Minibinder designs against an Aeromonas DUF6950 domain-containing protein

The starting design is a 79-residue minibinder that meets its target, a DUF6950 domain-containing protein from Aeromonas, with three helices and a loop. None of these binders has been made or assayed; all structures and binding effects are computed.

Target sequence: MELHELIEQYRGQFRSPSTCDCLSMILHYLGDDIHIEQIAGRYKTQRGAFRTIPKLTGYPSIDDYLKQHCEPVTPLFCRDGDIVIAQGHIAIIAGGYLFGVITNFDGFEQFGYKSFDITSLNTTGVYIFRKR

Starting design: QPYTQAEIDELRELSAARIRVENRLDAADDEDASASDEVTDEEVEDAINNLFWSLPFEGATLAQLRQFQRNWIERRAAQ

The two are predicted to dock like this:
């Protein structure tokens, strides 16, 4: 799936765990229908995903999954479409922003944009991957 | 002004409270999940970092982080 199609599909949608969240979005972006179906309905929170998905899929973490399905990227060479894992948070670089599930002030969670400084990506606990 | 220990502790307590809500939500759908009330210091730190990265802006203050956690919890209590 192309980046603009992915964003058009997800932007503004409210978070729905396991079916419309950052992880399911990344699986959709990578075209991994097998794992999409495997995880649907199996967790209610991001923390629940971290506990349950290793049991279901055999991948110890999203980092391990991405290392096998993507190319690692040095922060200075990141570009639109690259996947960012920032201390457990998952997002995609788009137009100079991070696109993913944003926590709104009202307590709702919704797909949107986070502004970021490029130097923030060159920080311990931040990893970047490129779709093949 | 520098942050007091009480302000830091309040954020940690709110984050632990949110983690307990998340654990209860997950336990309803996963027969293997434990609805434990135990929350480690590492889990609290991870939740705070995760919140920081999920906000639409950078540089969130301690007060902002506390208010976002509080609002998150209250939204789920109103459901």
């Amino acid at each position: 799936m192309e980046l603009h199609e992915l964003i058009e599909q997800y932007r503004g949608q409210f978070r729905s765990p396991s079916t419309c969240d950052c992880l399911s979005m990344i699986l959709h972006y990578l075209g991994d229908d097998i794992h999409i179906e495997q995880i649907a309905g199996r967790y209610k929170t991001q923390r629940g995903a971290f506990r349950t998905i290793p049991k279901l899929t055999g991948y110890p973490s999203i980092d391990d999954y991405l290392k096998q399905h993507c190319e690692p990227v040095t922060p200075l060479f990141c570009r639109d479409g690259d996947i960012v894992i920032a201390q457990g948070h998952i997002a995609i670089i788009a137009g100079g922003y991070l696109f993913g599930v944003i926590t709104n002030f009202d307590g709702f969670e919704q797909f949107g944009y986070k502004s970021f400084d490029i130097t923030s990506l060159n920080t311990t606990g931040v990893y970047i991957f490129r779709k093949r | 002004q520098p942050y007091t220990q009480a302000e830091i502790d309040e954020l940690r307590e709110l984050s632990a409270a949110r983690i307990r809500v998340e654990n209860r939500l997950d336990a309803a759908d996963d027969e293997d999940a434990s609805a434990s009330d135990e929350v480690t210091d590492e889990e609290v730190e991870d939740a705070i970092n995760n919140l920081f990265w999920s906000l639409p802006f950078e540089g969130a203050t301690l007060a902002q982080l506390r208010q976002f956690q509080r609002n998150w919890i209250e939204r789920r209590a109103a459901q």

Helix 1 lies along the target's Lys44 to Arg51. The end of helix 2 and the following loop run past target Thr103 and Lys114 to Asp117, with binder Trp53 nestled among target Ala86, Gln87, His89, Leu98, Ser120 and Val126. Helix 3 covers target Thr103 to Glu109. Every replacement is in the binder, and the starting design is the first lead.

Design 1. L55K replaces a loop leucine whose backbone hydrogen-bonds to target Lys114. It renders the binder far less potent in the prediction, and no reliable binding arrangement emerges. Lysine may be unwelcome both for its charge near Lys114 and for the loss of a hydrophobic side chain.

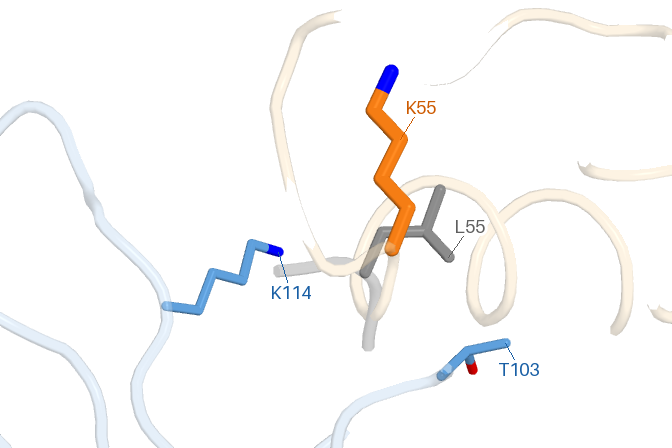
L55K beside target Thr103 and Lys114, with the old side chain gray, the new one orange and target residues blue. Here and below, any dashes link polar atoms that lie close in one sampled model; the text counts only contacts that most of the models share.

Design 2. R18E+E43W replaces two salt-bridging residues: Arg18 in helix 1 pairs with target Glu109, and Glu43 in helix 2 with target Arg47. Predicted binding comes out much weaker than for the current lead. The complex is too uncertain to interpret, and neither replacement can be singled out.

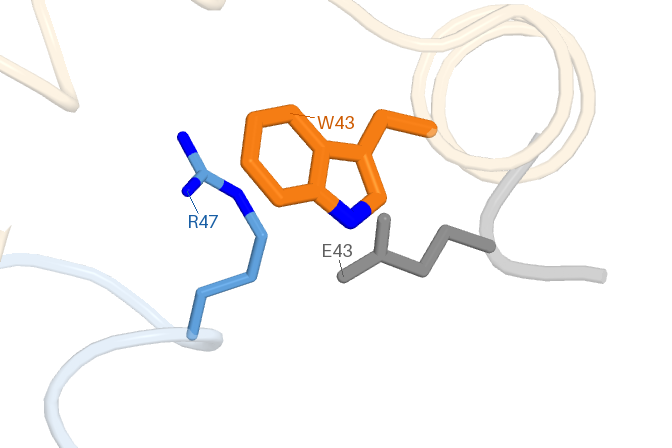
E43W with target Arg47.

Design 3. P56A+R75H changes the loop proline, which rests on target Ile102 and shares a backbone hydrogen bond with Ser115, and a helix 3 arginine, which bonds to the target's Asp106 backbone and lies against Gly107 and Phe108. The binder is expected to bind far less tightly. Its placement is unresolved; a looser loop or the shorter reach of histidine could be responsible.

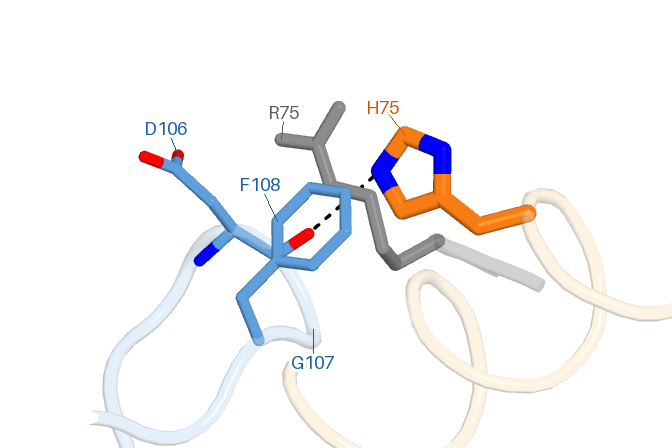
R75H with target Asp106, Gly107 and Phe108.

Design 4. L55M alters the leucine whose backbone bonds to target Lys114. The substitution is predicted to be about neutral for affinity, and the lead is unchanged. Methionine keeps that bond and probably stands in for leucine because it is similarly large and nonpolar.

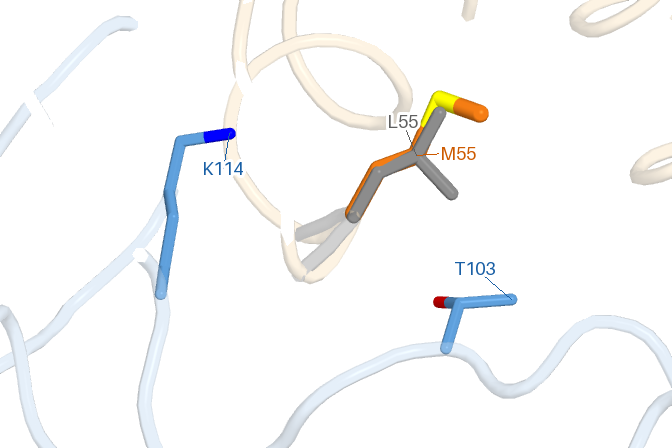
L55M with target Thr103 and Lys114.

Design 5. S54E replaces a helix 2 serine that hydrogen-bonds to target Thr103 through both backbone and side chain. For this variant, computed affinity declines. Glu54 contacts target His89 and still bonds to Thr103, but the backbone pairing disappears. Its charge also approaches target Glu109, which loses its salt bridge to binder Arg18, suggesting that the site suits a small, neutral residue.

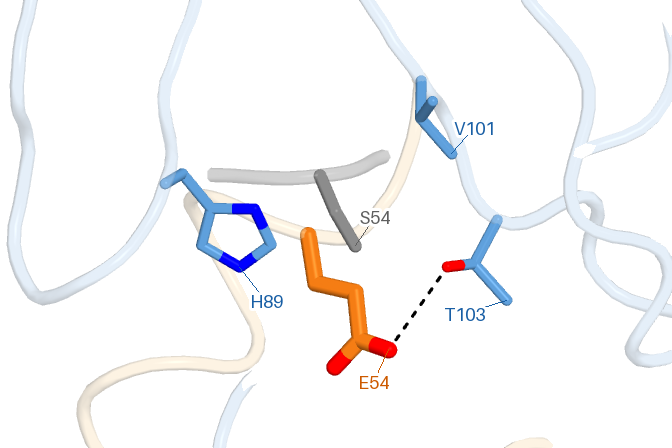
S54E with target His89, Val101 and Thr103.

Design 6. P56Y replaces the proline that meets target Ile102 and Ser115. Modelled binding is greatly diminished, with no dependable docking position. Both designs lacking this proline fare badly, so its ring may hold the loop in shape for backbone pairing.

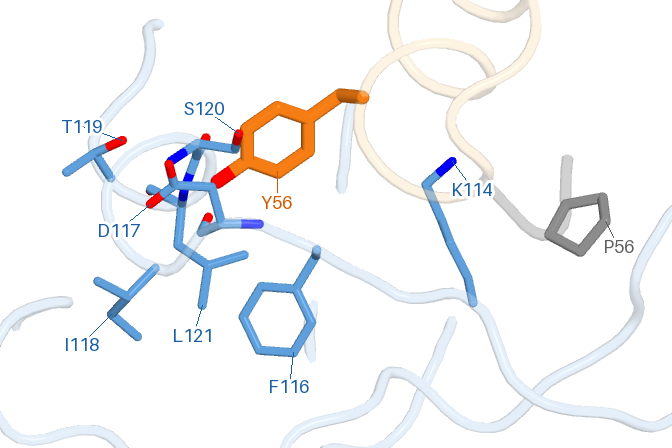
P56Y laid onto the earlier design's pose, with target Lys114 and Phe116 to Leu121.

Design 7. F68Q removes a helix 3 ring that lies on target Thr103, Asn104 and Phe105. This renders the binder less potent in the model. Gln68 still touches Phe105 and bonds to the Asn104 backbone, but binder Gln67 loses contact with Phe105. The hydrogen bond apparently does not repay the lost nonpolar surface.

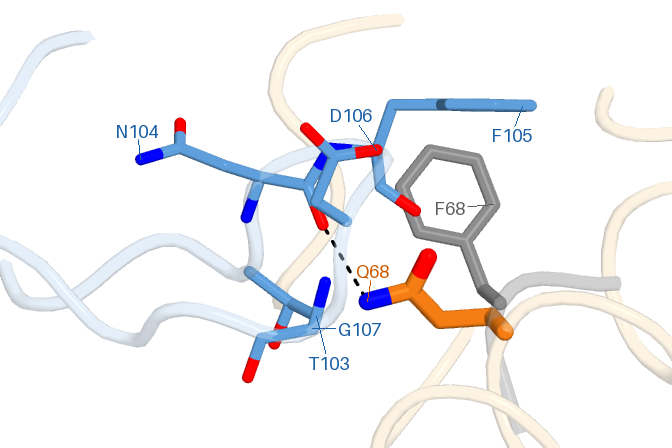
F68Q with target Thr103 to Gly107.

Design 8. D29L+L55H changes the helix 1 aspartate that forms a salt bridge with target Lys44, and the leucine bonded to target Lys114. Computed binding comes out far weaker than for the current lead. Leu29 rests on target Tyr43 and Lys44 without a charge pair, while His55 only grazes the target. Binder Ser54 and Pro56 also lose hydrogen bonds, which suggests a disturbed loop, though either replacement may contribute.

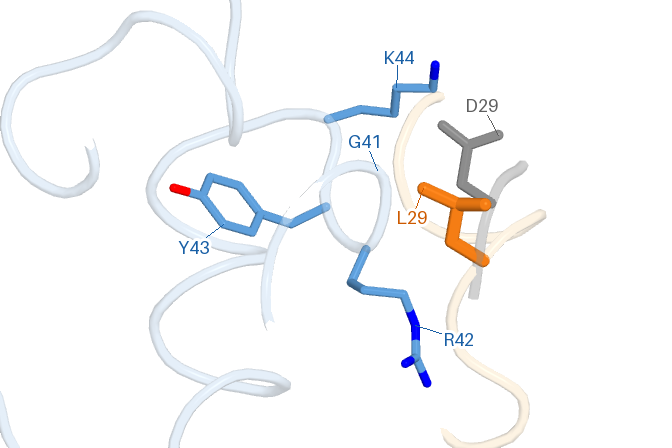
D29L with target Gly41, Arg42, Tyr43 and Lys44.

Design 9. R75F replaces the arginine that runs along target Asp106 to Phe108. The binder is expected to bind less tightly. Phe75 contacts Asp106 and Phe108 but cannot make arginine's hydrogen bond, and binder Arg76 loses its links to target Gly107 and Glu109. This target loop seems to need polar partners as well as packing.

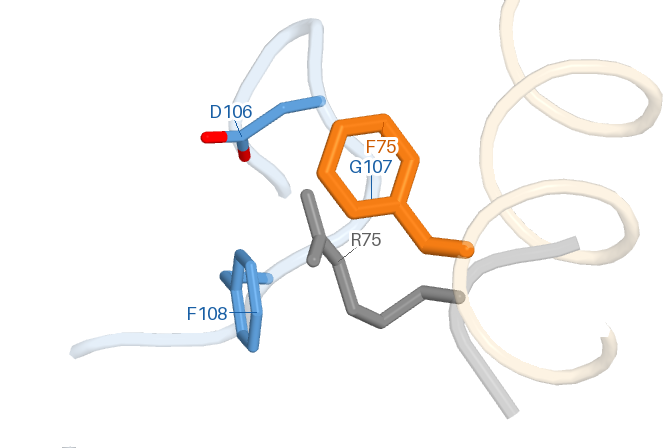
R75F with target Asp106, Gly107 and Phe108.

Design 10. N23H+L51E changes Asn23, hydrogen-bonded to target Arg51, and Leu51, which leans on target Thr103. The double substitution reduces predicted affinity. His23 bonds to target Arg47 instead, while Glu51 finds no lasting partner. Losing the leucine's packing is a plausible cause, but it is not isolated.

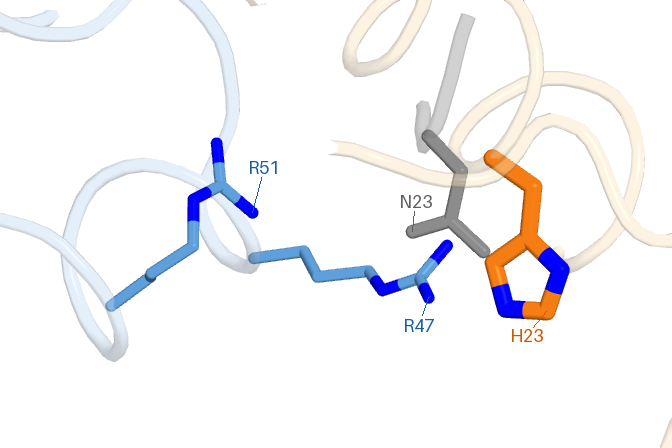
N23H with target Arg47 and Arg51.

Design 11. R18E+F68L changes the arginine paired with target Glu109 and the ring covering target Thr103 to Phe105. Modelled affinity declines steeply. Leu68 keeps the same partners, Glu18 has none, and binder Phe57 and Glu58 lose hydrogen bonds. Both designs with R18E suffer badly, consistent with repulsion from Glu109, although each carries a second replacement.

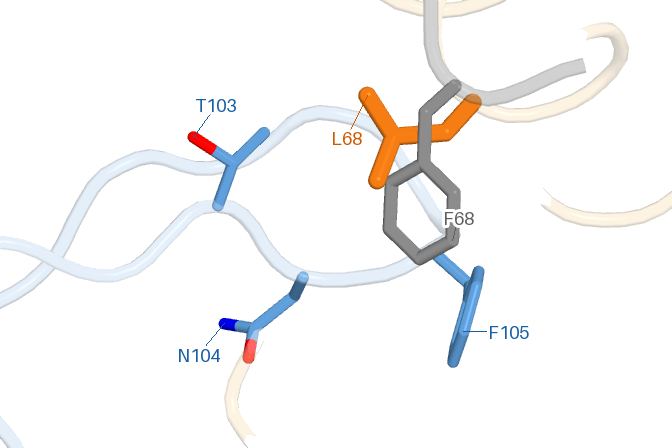
F68L with target Thr103, Asn104 and Phe105.

Design 12. S54N+R75N replaces the serine bonded to target Thr103 and the arginine bonded to target Asp106. Predicted binding is sharply diminished, and no credible complex forms. Asparagine may be too bulky at 54, too short at 75, or both.

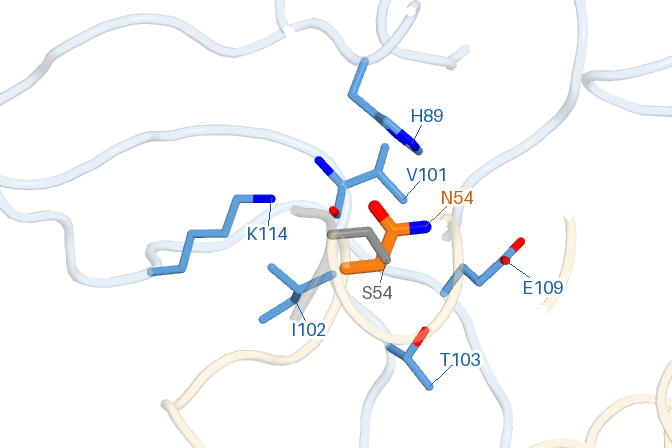
S54N with target His89, Val101 to Thr103, Glu109 and Lys114.

Design 13. I19A+N49D changes Ile19, which touches target Arg47, and Asn49, which bonds to target Gln87. The pair leaves the modelled binder neither more nor less potent, so the lead stays. Ala19 loses contact and Asp49 merely brushes target His89. Even the salt bridges of binder Arg18 and Asp29 lapse, so these contacts may be dispensable, or offset by new ones near target Tyr43, Lys44 and Arg51.

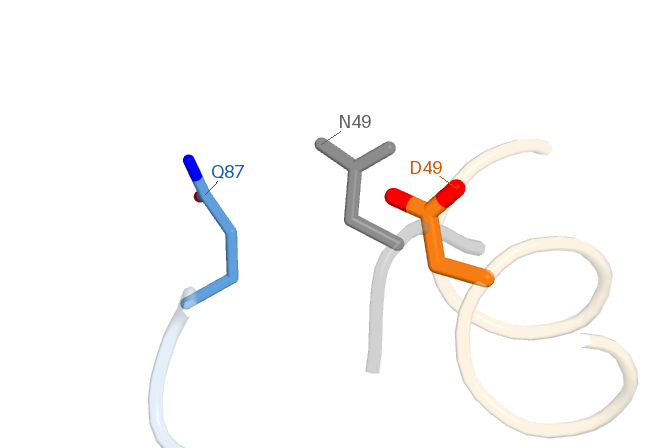
N49D with target Gln87.

Design 14. N23Q+N50Y changes Asn23, bonded to target Arg51, and Asn50 in helix 2, which only skims target Gln46 and Gln87 to His89. Predicted binding comes out stronger, and this design becomes the current lead. Gln23 rests on target Arg47, Tyr50 settles against target Gln46 and His89, and binder Trp53 gains a hydrogen bond to target Gln87. The ring plausibly fills underused space, though the two replacements cannot be credited separately.

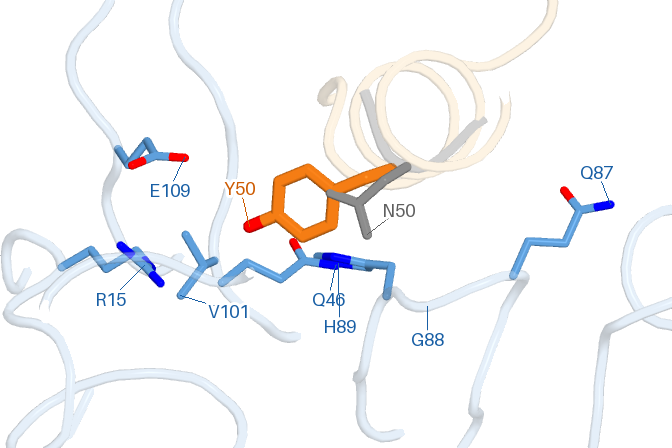
N50Y with target Arg15, Gln46, Gln87 to His89, Val101 and Glu109.

Design 15. Q23H alters the glutamine resting on target Arg47. The binder is expected to bind about as tightly, and the lead keeps Gln23. Histidine touches the same arginine, while binder Asp26 trades backbone bonds to target Thr45 and Gly48 for a salt bridge with Arg47. Position 23 appears fairly tolerant.

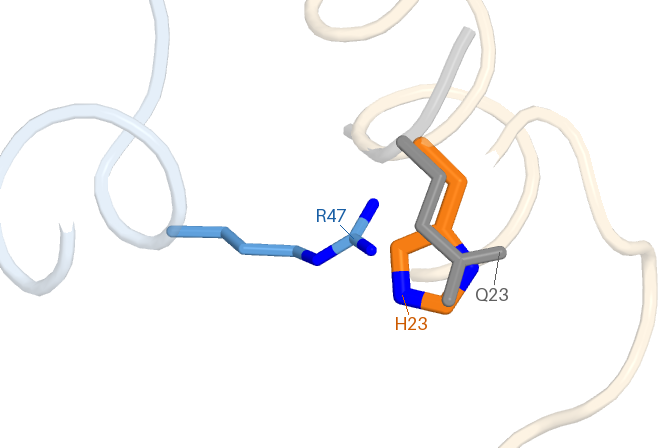
Q23H with target Arg47.

Design 16. D26I replaces the aspartate that hydrogen-bonds to target Thr45 and to the backbone of Thr45 and Gly48. The substitution reduces computed affinity. Ile26 only packs against Thr45, and binder Asp29 loses its bridge to target Lys44. The carboxylate probably caps the start of a target helix, which isoleucine cannot do.

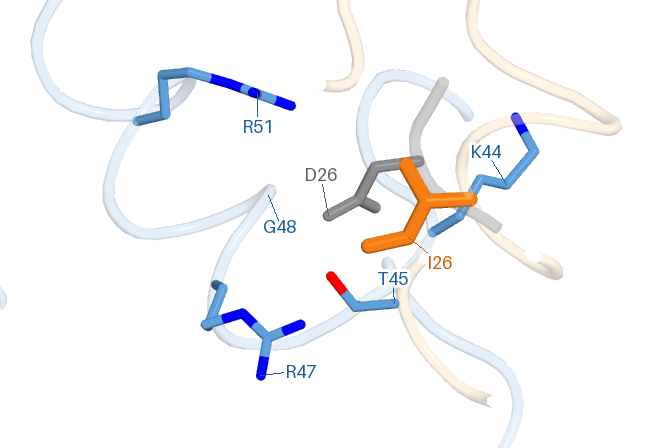
D26I with target Lys44, Thr45, Arg47, Gly48 and Arg51.

Design 17. L55A shortens the leucine whose backbone bonds to target Lys114. Predicted affinity declines. That bond survives, so the contacts do not explain the loss. Given the result with methionine, nonpolar bulk here may support the binder's own loop.

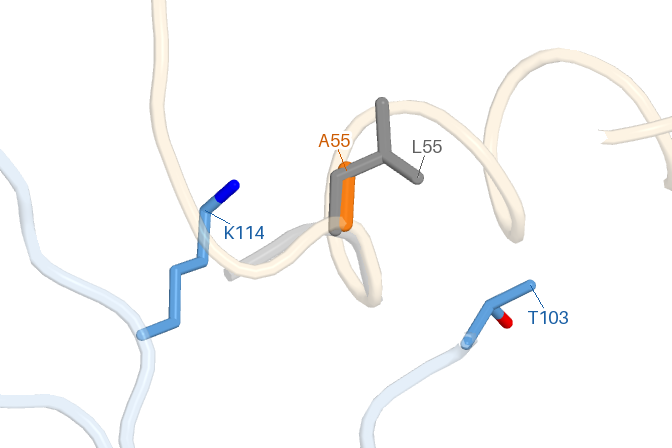
L55A with target Thr103 and Lys114.

Design 18. E43N replaces the glutamate that forms a salt bridge with target Arg47. Modelled binding is enhanced, and E43N joins N23Q+N50Y in the current lead. Asn43 bonds to Arg47 through its own backbone, while in helix 1 Glu22 takes over the salt bridge and Ile19 packs against the arginine. The gain may come from Arg47 settling between the two binder helices.

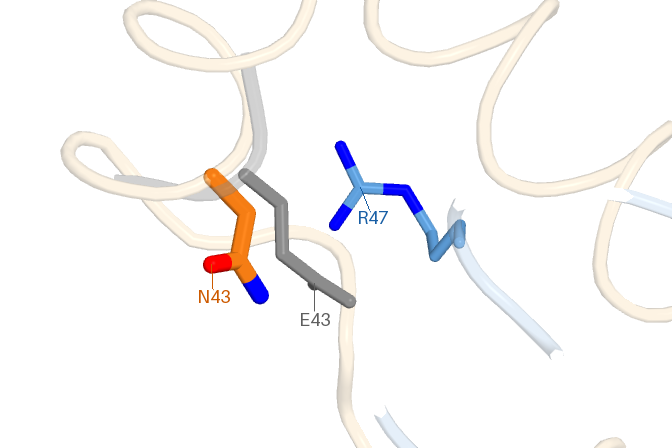
E43N with target Arg47.

Design 19. F52Y+L55N changes two residues whose backbones both bond to target Lys114. The pair renders the binder less potent in the prediction. Both bonds persist, but binder Glu58 loses its hold on the target's Asp117 backbone. A polar residue at 55 would fit the earlier losses, though Tyr52 may contribute.

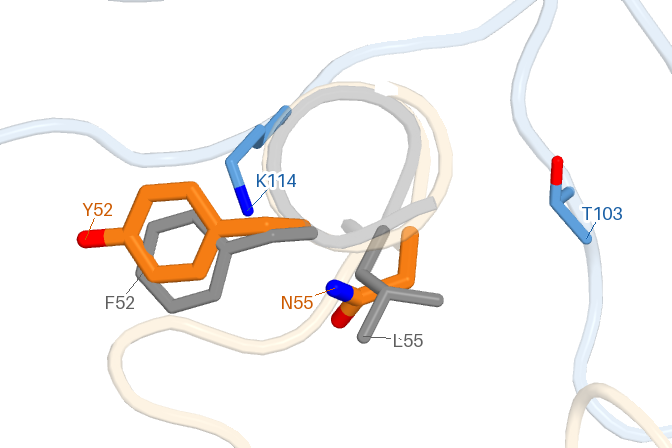
F52Y+L55N with target Thr103 and Lys114.

The best design overall is design 18, which carries N23Q+E43N+N50Y. It has a confidently modelled interface and is predicted to bind more tightly than the starting design.

Final design: QPYTQAEIDELRELSAARIRVEQRLDAADDEDASASDEVTDENVEDAINYLFWSLPFEGATLAQLRQFQRNWIERRAAQ

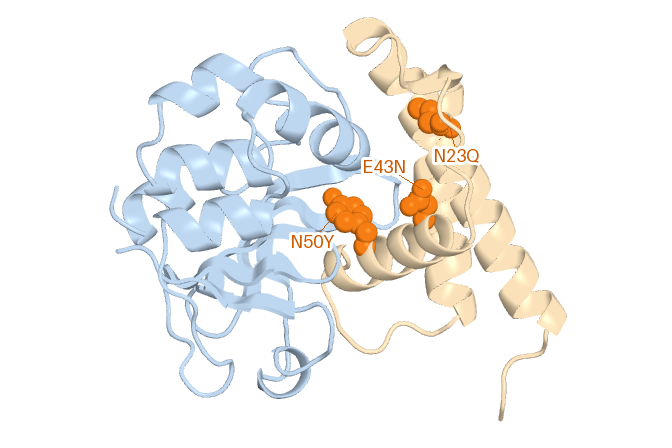
The final complex, with the target pale blue, the binder pale orange and side chains that differ from the start as orange spheres.

The predictions favor keeping binder residues 52 to 58 hydrogen-bonded along target Thr103, Lys114, Ser115 and Asp117. That means a small, neutral Ser54, leucine or methionine at 55, and proline at 56. Trp53 fills its pocket in the final model but was never varied. Tyrosine at 50, against target Gln46 and His89, is favored in combination with Gln23, for which histidine serves about equally well.

In helix 3, the models prefer Phe68 against target Phe105 and the long, hydrogen-bonding Arg75 along target Asp106 to Phe108. The target's basic patch suits acidic partners: binder Asp26 at target Thr45, Glu22 at Arg47, Asp29 at Lys44, Asp30 and Glu38 at Arg51, and Asp32 at Lys55. Position 43 is an exception, where neutral asparagine is preferred to glutamate.

The predictions argue against acidic residues near target Glu109, small or polar side chains at 55, the loss of Pro56, and hydrophobic replacements for the hydrogen-bonding Asp26 and Arg75.